Nanobody variants against a bacterial DinB-like domain-containing protein

The target is a bacterial DinB-like domain-containing protein, or possibly one domain of it, with this sequence: MFSVARDWNPKQKRLKNIILNEDKFNETIELIQDLHSMVHSHDVYGRNIPTLEDELWEGLDKKTFVTMPTKEDVTIAWNIWHITRIEDLTVNILIADEIQEFKRQNWPARLNIEVSDTGNAMSDDEIISLSEKINMEELREYRKAVGKRTREVILKLKPDDFKKKVQKTRLNRILDEGGVLDVEDSKWLLDFWGKKNIAGLILMPITRHQVVHLNDSLKLKKKCSRLI

The site is made of helices and neighboring loops. It presents aromatic side chains, a cluster of histidines and a number of charged residues.

The binder is a nanobody (VHH) of 121 residues, with this starting sequence: QVQLVESGGGMVQPGGSLRLSCAASGFTFSDYMMSWVRRAPGKGPEWVSVITGKSFDTSYADSVEGRFTISRDNAKNTLYLQMNSLKPEDTALYYCARTSSFESLDGVDYWGQGTQVTVSS

Predicted starting complex, target first:
């Protein structure tokens, strides 16, 4: 049984301690892959044991996927959208300087959506609208595609990459491509990412951020089973 | 009028725990990012932790990571800081702050009066 305290926290702490030490590069890559594999489908890394992501999708019906149990909650759909968009933007644009996955495979049409941003500025009504409209199966496939792209980017990292600063031109691309909205509740992300090096992107958006939202989604799944 | 009122401070021995609260009023609490900031004796303000309004994204200063947990209850207009494994260097006046900046003091527009935390044998 997965436990954040047992299975995640010691590895995250070790990674933070060694990620800027070039002598520890091989261990760093192994830790990044290990943590990243826990927050994606077992298919992304070829694991034999269900991951936290697999547990979330197991028996997940559309009603549960779109339900906002209280006004203090988000939806599972929004959580998955949010973490996947942030991974895609930070890995493929900020780290790799490549085309984001969202633009590569006609994902907006497949997902049945008009939005492209991270969802930070969405009202409750906008979260509900996103959740009801987004194609559930295609969101799962988009998430897998992003996870596989991230795995490939991780494998190309070199020992001196972790200290490199996020470039302003790449932040401008995120804004221009609609990943972040030019409003206060969204654009603070550009300032936040702009103060990071590659290590900082790995430690937060690619790893810890995702486990937090996946755990919240498992709590939402449980809440919704009790509403029946 | 924006008001931020902190409570829950006190004296505790090293290794102890405290939970700080901040009651917010005068604005739509859930629309705003909130942070904890502390001021140790003789020092300037130090950003401690932040939480976003609706997505609940969090971040922590290196000095408190793994020991402190920020949370919020938007229905109660209340911000929290659970502080565990407290150290003498955590001794400070702790402020609740409304902010537009995720990991800095640059965007703070309103501060509370603060609550004193003292960690000593």
């Amino acid at each position: 049984m997965f436990s954040v305290a047992r299975d995640w926290n010691p590895k995250q702490k070790r990674l933070k301690n060694i990620i800027l030490n070039e002598d520890k590069f091989n261990e760093t890559i192994e830790l990044i892959q290990d943590l990243h594999s826990m927050v994606h489908s077992h298919d992304v890394y070829g694991r034999n044991i269900p991951t936290l992501e697999d547990e979330l999708w197991e028996g997940l019906d559309k009603k549960t996927f779109v339900t906002m149990p209280t006004k203090e909650d988000v939806t599972i759909a929004w959580n998955i959208w949010h973490i996947t968009r942030i991974e895609d933007l930070t890995v493929n644009i900020l780290i790799a300087d490549e085309i984001q996955e969202f633009k590569r495979q006609n994902w907006p049409a497949r997902l049945n959506i008009e939005v492209s941003d991270t969802g930070n500025a969405m009202s409750d009504d906008e979260i509900i609208s996103l959740s009801e409209k987004i194609n559930m199966e295609e969101l799962r496939e988009y998430r897998k595609a992003v996870g596989k792209r991230t795995r490939e980017v991780i494998l190309k990292l070199k020992p001196d990459d972790f200290k490199k600063k996020v470039q302003k031109t790449r932040l401008n691309r995120i804004l221009d491509e609609g990943g972040v909205l030019d409003v206060e509740d969204s654009k603070w992300l550009l300032d936040f990412w702009g103060k990071k090096n590659i290590a900082g992107l790995i430690l937060m958006p690619i790893t810890r951020h995702q486990v937090v939202h996946l755990n919240d989604s498992l709590k939402l799944k449980k809440k919704c089973s009790r509403l029946i | 009028q924006v008001q931020l009122v902190e409570s829950g401070g006190g004296m505790v021995q090293p290794g102890g725990s405290l939970r700080l609260s901040c009651a917010a009023s005068g604005f739509t609490f859930s629309d705003y990012m909130m942070s904890w900031v502390r001021r140790a004796p003789g020092k300037g303000p130090e950003w401690v932790s932040v939480i976003t309004g609706k997505s609940f994204d969090t971040s922590y200063a290196d000095s408190v990571e793994g020991r402190f947990t920020i949370s919020r209850d938007n229905a109660k207009n209340t911000l929290y800081l659970q502080m565990n494994s407290l150290k003498p260097e955590d001794t400070a006046l702790y402020y609740c702050a409304r902010t537009s900046s995720f990991e800095s003091l640059d965007g703070v527009d309103y501060w509370g009066q603060g609550t004193q935390v003292t960690v000593s044998s």

Numbering runs sequentially along each chain and follows no antibody scheme. All structures and binding outcomes here are computed estimates, and none has been tested by experiment.

In the starting design, binder Met33 in CDR1 and Thr52 in CDR2 rest against target Trp188. Also in CDR2, Ser55 touches target Trp78, and Asp57 hydrogen-bonds to target His82, His209 and His213. In CDR3, Phe102 lies against target Trp188 and Phe192, while Glu103 touches target Phe192 and pairs with Lys196. Framework residues Asp62 and Glu65 form salt bridges with target Lys16 and Arg208, respectively. Each mutant is made from the best design so far and compared with it.

The first mutant combines Thr52Leu and Thr58Ile in CDR2, and the takeaway is that predicted binding deteriorates. Thr52 sits against target Trp188, while Thr58 only grazes target Met204 and Arg208. Both replacements add bulk and remove a hydroxyl, but the mutant cannot be placed reliably on the target, so neither can be singled out. Both threonines stay.

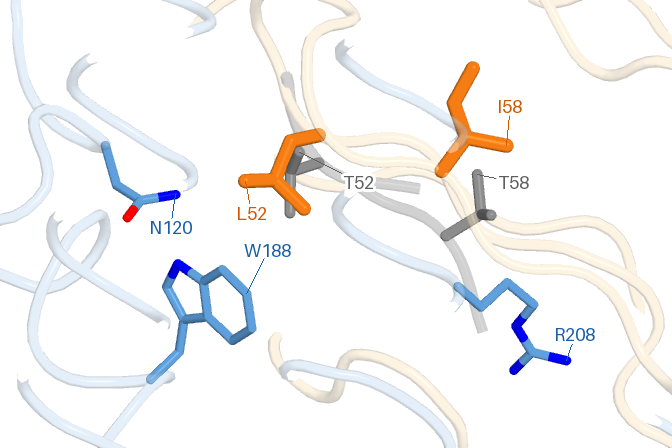
Thr52Leu and Thr58Ile are shown with the old side chains in gray, the new ones in orange, and target Asn120, Trp188 and Arg208 in blue. Only one of the repeated predictions is pictured each time, with dashes for its possible hydrogen bonds; the text follows the consensus of the predictions, so the two can differ.

Carrying Phe102Arg in CDR3, the binder is predicted to interact more weakly than the starting design. The phenylalanine lies against target Trp188 and Phe192, and no dependable binding position emerges with arginine. A flexible, charged side chain is probably a poor substitute on this aromatic surface, and the change is dropped.

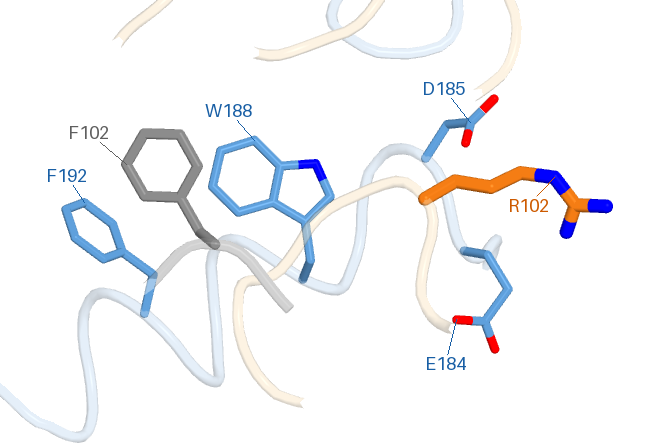
Phe102Arg is laid onto the earlier design's pose beside target Glu184, Asp185, Trp188 and Phe192.

If Asp57Leu and Phe102Trp are made together, binding is likely to be poorer. Leucine cannot make the aspartate's hydrogen bonds to the target histidines, and tryptophan needs more room than phenylalanine beside target Trp188 and Phe192. Either could matter, but the modeled complex is too uncertain to tell. Neither is kept.

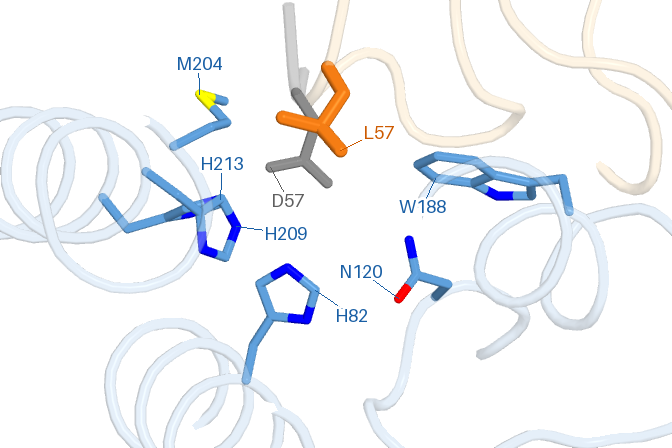
Asp57Leu is shown with target His82, Asn120, Trp188, Met204, His209 and His213.

From what the model says, Glu103Met in CDR3 likely diminishes binding. The glutamate touches target Phe192 and forms a salt bridge with Lys196. Methionine could offer nonpolar contact but no charge, so losing the salt bridge is a plausible cause, although the mutant's placement is unresolved. Glu103 stays.

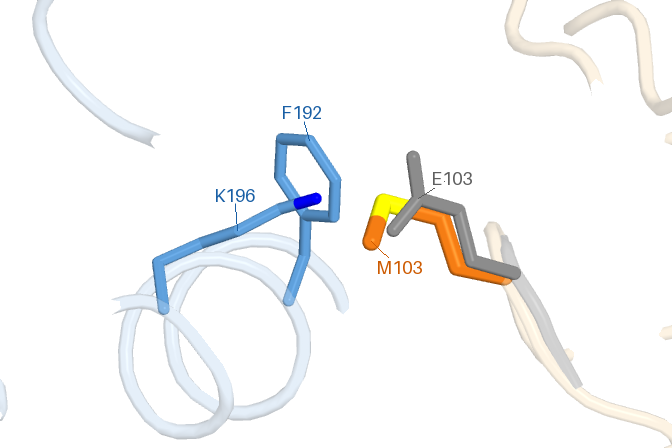
Glu103Met is overlaid on the earlier design's pose near target Phe192 and Lys196.

With Asp57Glu applied in CDR2, predicted binding is enhanced. Glutamate keeps the hydrogen bonds to target His82, His209 and His213 and also packs against His82. The binder shifts on the target, and its Ser55 gains packing against target Asn120. The extra methylene may let the carboxylate reach the histidines from a more comfortable loop position. This mutant becomes the best design so far.

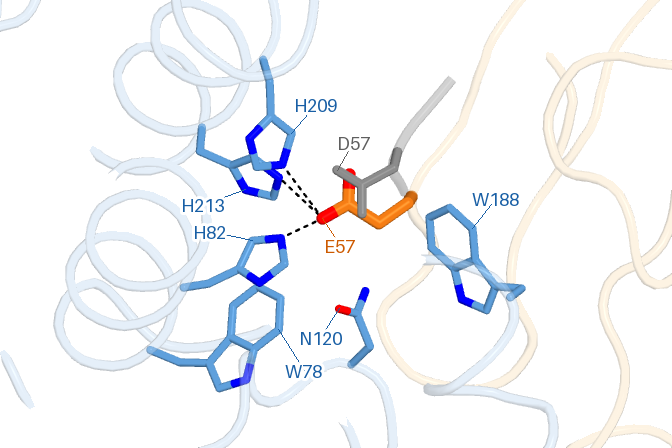
Asp57Glu is shown among target Trp78, His82, Asn120, Trp188, His209 and His213.

For Glu57Asp with Phe102Ile, the takeaway is that predicted binding deteriorates sharply. The first change shortens the side chain that reaches the target histidines, and the second removes the ring that meets target Trp188 and Phe192. No reliable complex is found. This mutant differs from the starting design only by Ile102, and that design does settle on the target, which suggests that the lost ring contributes. Both changes are discarded.

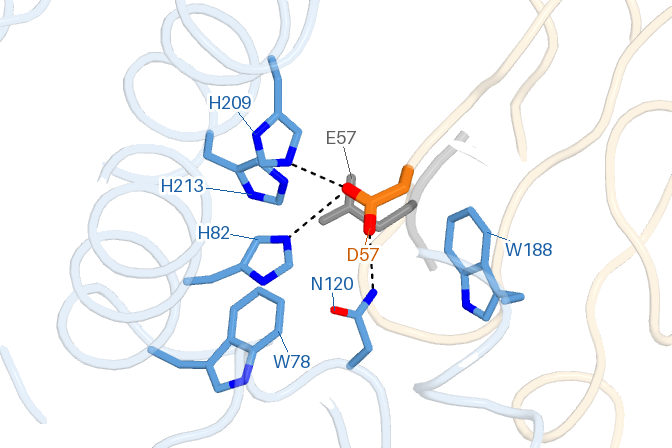
Glu57Asp is shown with target Trp78, His82, Asn120, Trp188, His209 and His213.

Carrying Ser104Tyr in CDR3, the binder forms a modeled interaction about as strong as that of the best design so far. Serine hydrogen-bonds to target Lys195, whereas tyrosine packs against it. The exchange appears to be roughly even, and the next mutant is built with Ser104.

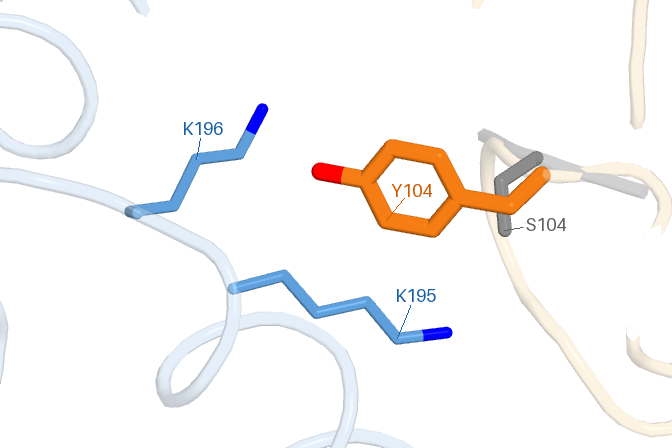
Ser104Tyr is shown beside target Lys195 and Lys196.

If Phe56Leu in CDR2 and Ser101Arg in CDR3 are made, binding is likely to be much poorer. Phe56 only brushes target Glu72, and Ser101 has little contact with target Asp191 and Lys195, so the old contacts do not explain the loss. A long, positive arginine might be crowded or repelled near Lys195, but there is no trustworthy placement to check this against, and the leucine may contribute too. Neither change is kept.

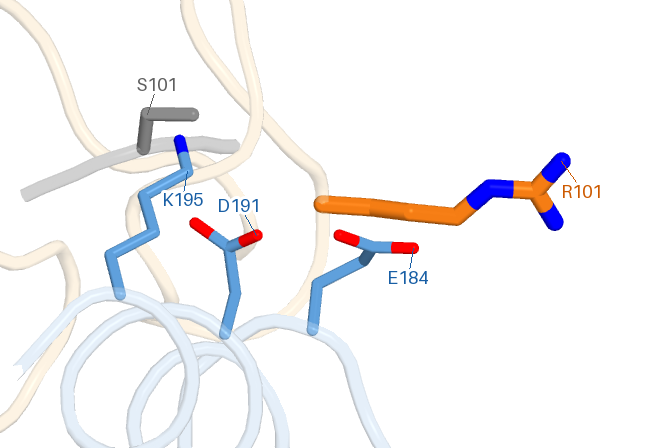
Ser101Arg is laid onto the earlier design's pose near target Glu184, Asp191 and Lys195.

According to the model, Phe56His likely enhances binding. Where phenylalanine hardly meets the target, histidine packs against target Trp78 and Met122 and hydrogen-bonds to the backbone of Asn120. Neighboring binder Ser55 gives up its own contacts with Trp78 and Asn120. Histidine probably suits this partly polar spot because it combines a flat ring with nitrogens that can hydrogen-bond. His56 is carried forward with Glu57.

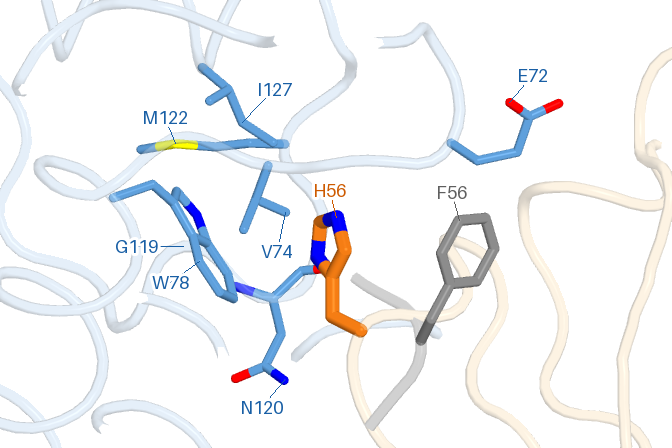
Phe56His is shown with target Glu72, Val74, Trp78, Gly119, Asn120, Met122 and Ile127.

With Gly53Pro in CDR2 and Ser104Tyr in CDR3 applied, binding is expected to be enhanced. Proline packs against target Asp185, replacing the glycine's backbone hydrogen bond. Tyrosine trades the serine's hydrogen bond to target Lys195 for packing against Phe192 and Lys195 and a hydrogen bond to the Phe192 backbone. Elsewhere, binder Lys54 gains contact with target Met122, Glu57 bonds to target Asn120, and Asp62 pairs with target Lys16. Hydrogen bonds from the Lys54 backbone to target Asp185 and from Ser101 to target Lys195 are lost.

Proline may steady CDR2 while tyrosine covers more of the target helix. Ser104Tyr alone makes little difference in the earlier background, but Gly53Pro is not tried alone, so the gain belongs to the pair. Both are carried forward.

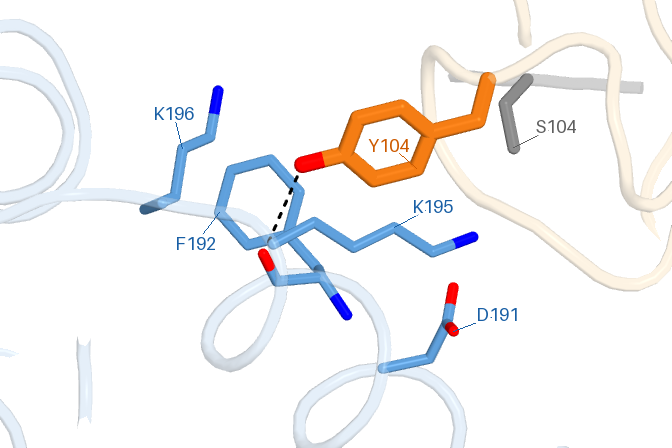
Ser104Tyr is shown with target Asp191, Phe192, Lys195 and Lys196.

The takeaway for Glu57Arg with Tyr104His is that predicted binding falls steeply. Arginine puts a longer, positive side chain where a carboxylate meets the target histidines, and histidine offers a smaller ring than tyrosine to target Phe192 and Lys195. The charge reversal is a chemical suspect, but the binder finds no convincing position and the two effects cannot be separated. Both changes are dropped.

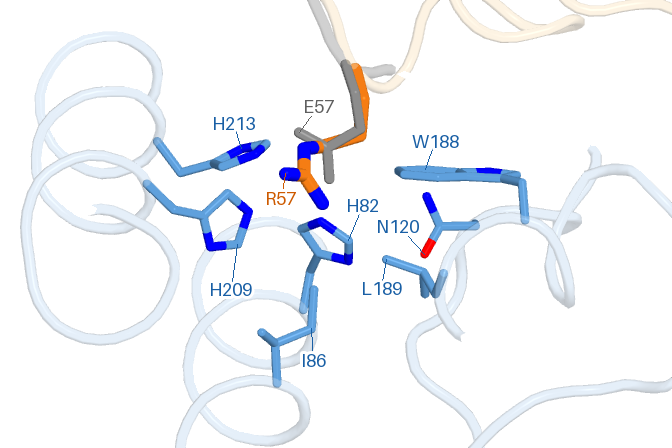
Glu57Arg is shown among target His82, Ile86, Asn120, Trp188, Leu189, His209 and His213.

Carrying Thr52Ile, the binder is predicted to interact far more weakly than the best design so far. Isoleucine still touches target Trp188, but binder Pro53 loses contact with target Asp185, and His56 and Glu57 lose their hydrogen bonds to target Asn120. A larger side chain with no hydroxyl seems to disturb the rest of CDR2, which would also fit the earlier mutant containing Leu52. Thr52 stays.

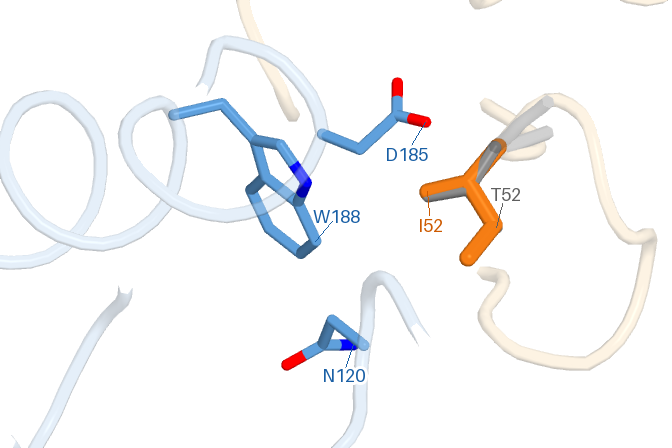
Thr52Ile is shown beside target Asn120, Asp185 and Trp188.

If Phe102Leu is made, binding is likely to be far poorer. Leucine still reaches target Trp188 and Phe192, but binder Glu103 and Tyr104 lose their contacts with Phe192. The phenyl ring may therefore position its CDR3 neighbors as well as supply nonpolar surface. The mutants containing arginine, tryptophan or isoleucine here are also consistent with a need for this particular shape, and Phe102 is retained.

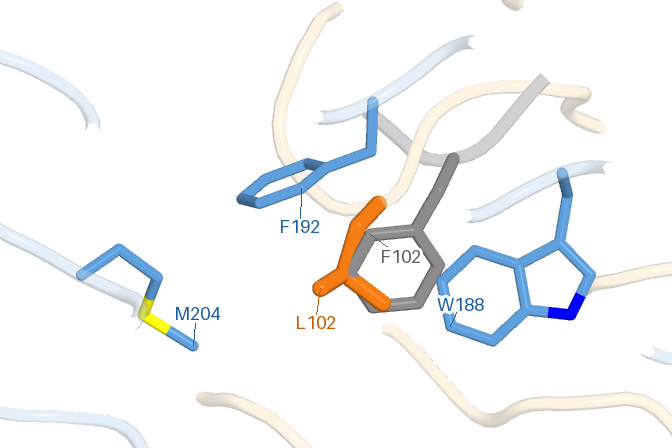
Phe102Leu is shown with target Trp188, Phe192 and Met204.

The model indicates that Lys54Asn in CDR2 with Ser100Thr in CDR3 likely diminishes binding greatly. The lysine touches target Met122 and forms a salt bridge with Asp185, whereas asparagine bonds to the backbone of target Asn120. Ser100 grazes target Trp188, and threonine makes no consistent contact. Binder Pro53, His56 and Ser101 also lose their links to target Asp185, Asn120 and Asp191, respectively, while the Glu65 backbone gains a hydrogen bond to target Asn9. The missing salt bridge is a plausible cause, though the threonine cannot be excluded. Neither change is kept.

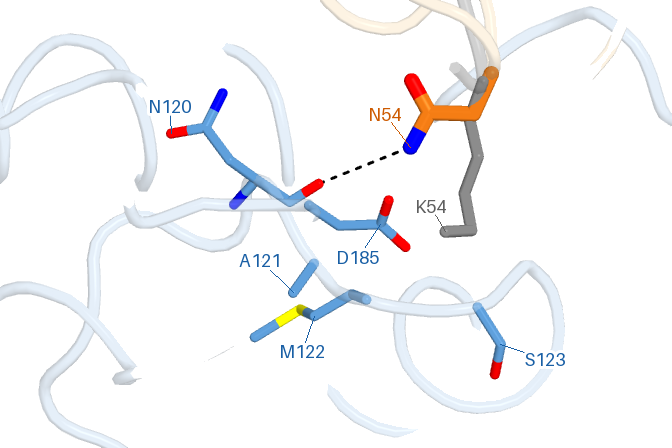
Lys54Asn is shown near target Asn120, Ala121, Met122, Ser123 and Asp185.

With Met33Leu applied in CDR1, predicted binding is roughly maintained. Leucine rests against target Trp188 as methionine does, which suggests that either medium-sized nonpolar side chain serves here. The best design so far keeps Met33.

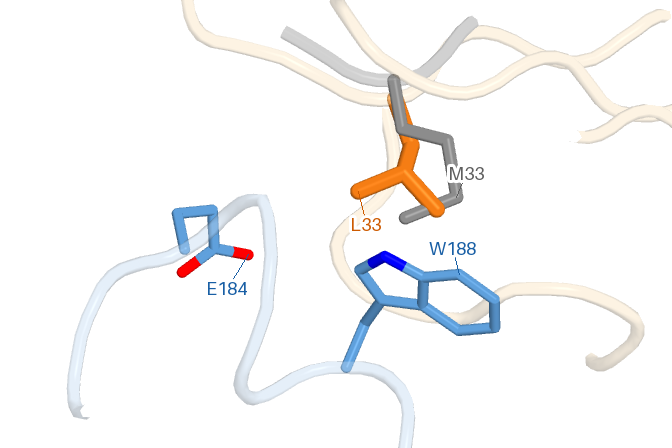
Met33Leu is shown beside target Glu184 and Trp188.

For Glu57Gln, the takeaway is that computed binding deteriorates a great deal. Glutamine keeps the hydrogen bonds to target His82 and Asn120 and the packing against His82 and Trp188, but loses the bonds to His209 and His213. Binder His56 also loses its bond to the target Asn120 backbone. Because the two side chains are nearly the same size, the histidine cluster appears to favor the charged carboxylate, whose oxygens both accept hydrogen bonds. Glu57 stays.

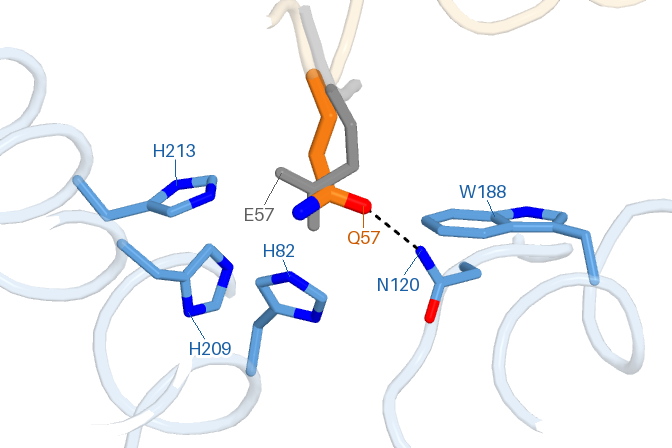
Glu57Gln is shown with target His82, Asn120, Trp188, His209 and His213.

Carrying Glu57Thr, the binder forms a modeled interaction far weaker than that of the best design so far. Threonine only skims target Asn120 and Trp188 and makes none of the glutamate's bonds to the histidines. It presumably lacks both the reach and the charge, and the change is dropped.

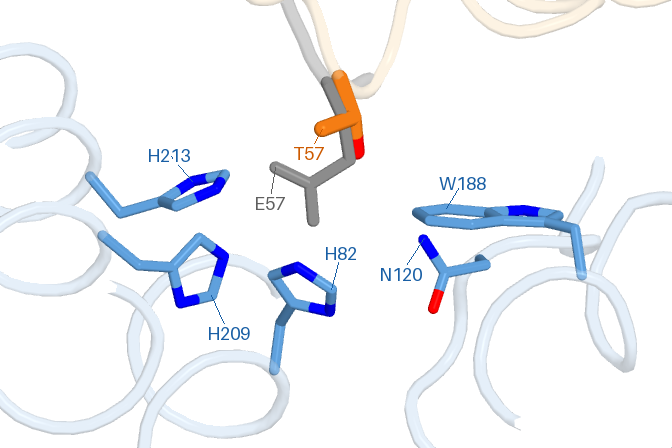
Glu57Thr is shown among target His82, Asn120, Trp188, His209 and His213.

The best design overall carries Gly53Pro, Phe56His, Asp57Glu and Ser104Tyr. It is predicted to bind far better than the starting design, with moderate confidence in the modeled interface. Its sequence is: QVQLVESGGGMVQPGGSLRLSCAASGFTFSDYMMSWVRRAPGKGPEWVSVITPKSHETSYADSVEGRFTISRDNAKNTLYLQMNSLKPEDTALYYCARTSSFEYLDGVDYWGQGTQVTVSS

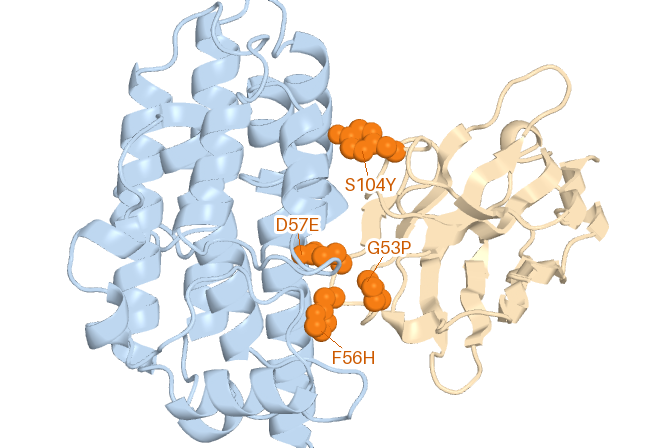
The whole final complex is shown with the target in pale blue, the binder in pale orange, and the side chains that differ from the start as orange spheres.

The predictions favor a binder that engages both the target's histidine cluster and its aromatic surface. At binder position 57, glutamate offers the length and charge to meet target His82, His209 and His213. Aspartate does less well, and glutamine and threonine do far worse. The favored CDR2 also has a small threonine at 52 against target Trp188 and a polar ring, histidine, at 56 by target Trp78, Asn120 and Met122. Proline at 53 and lysine at 54 meet target Asp185, though the evidence for each comes from paired changes.

On the aromatic surface, the predictions favor phenylalanine at binder position 102 against target Trp188 and Phe192, glutamate at 103 paired with target Lys196 and, in combination with Pro53, tyrosine at 104 along target Phe192 and Lys195. Position 33 accepts methionine or leucine. The predictions argue against removing the negative charge at 57 or 103, adding nonpolar bulk at 52, or replacing the ring at 102. Even a conservative change that keeps its own contacts can cost its neighbors theirs.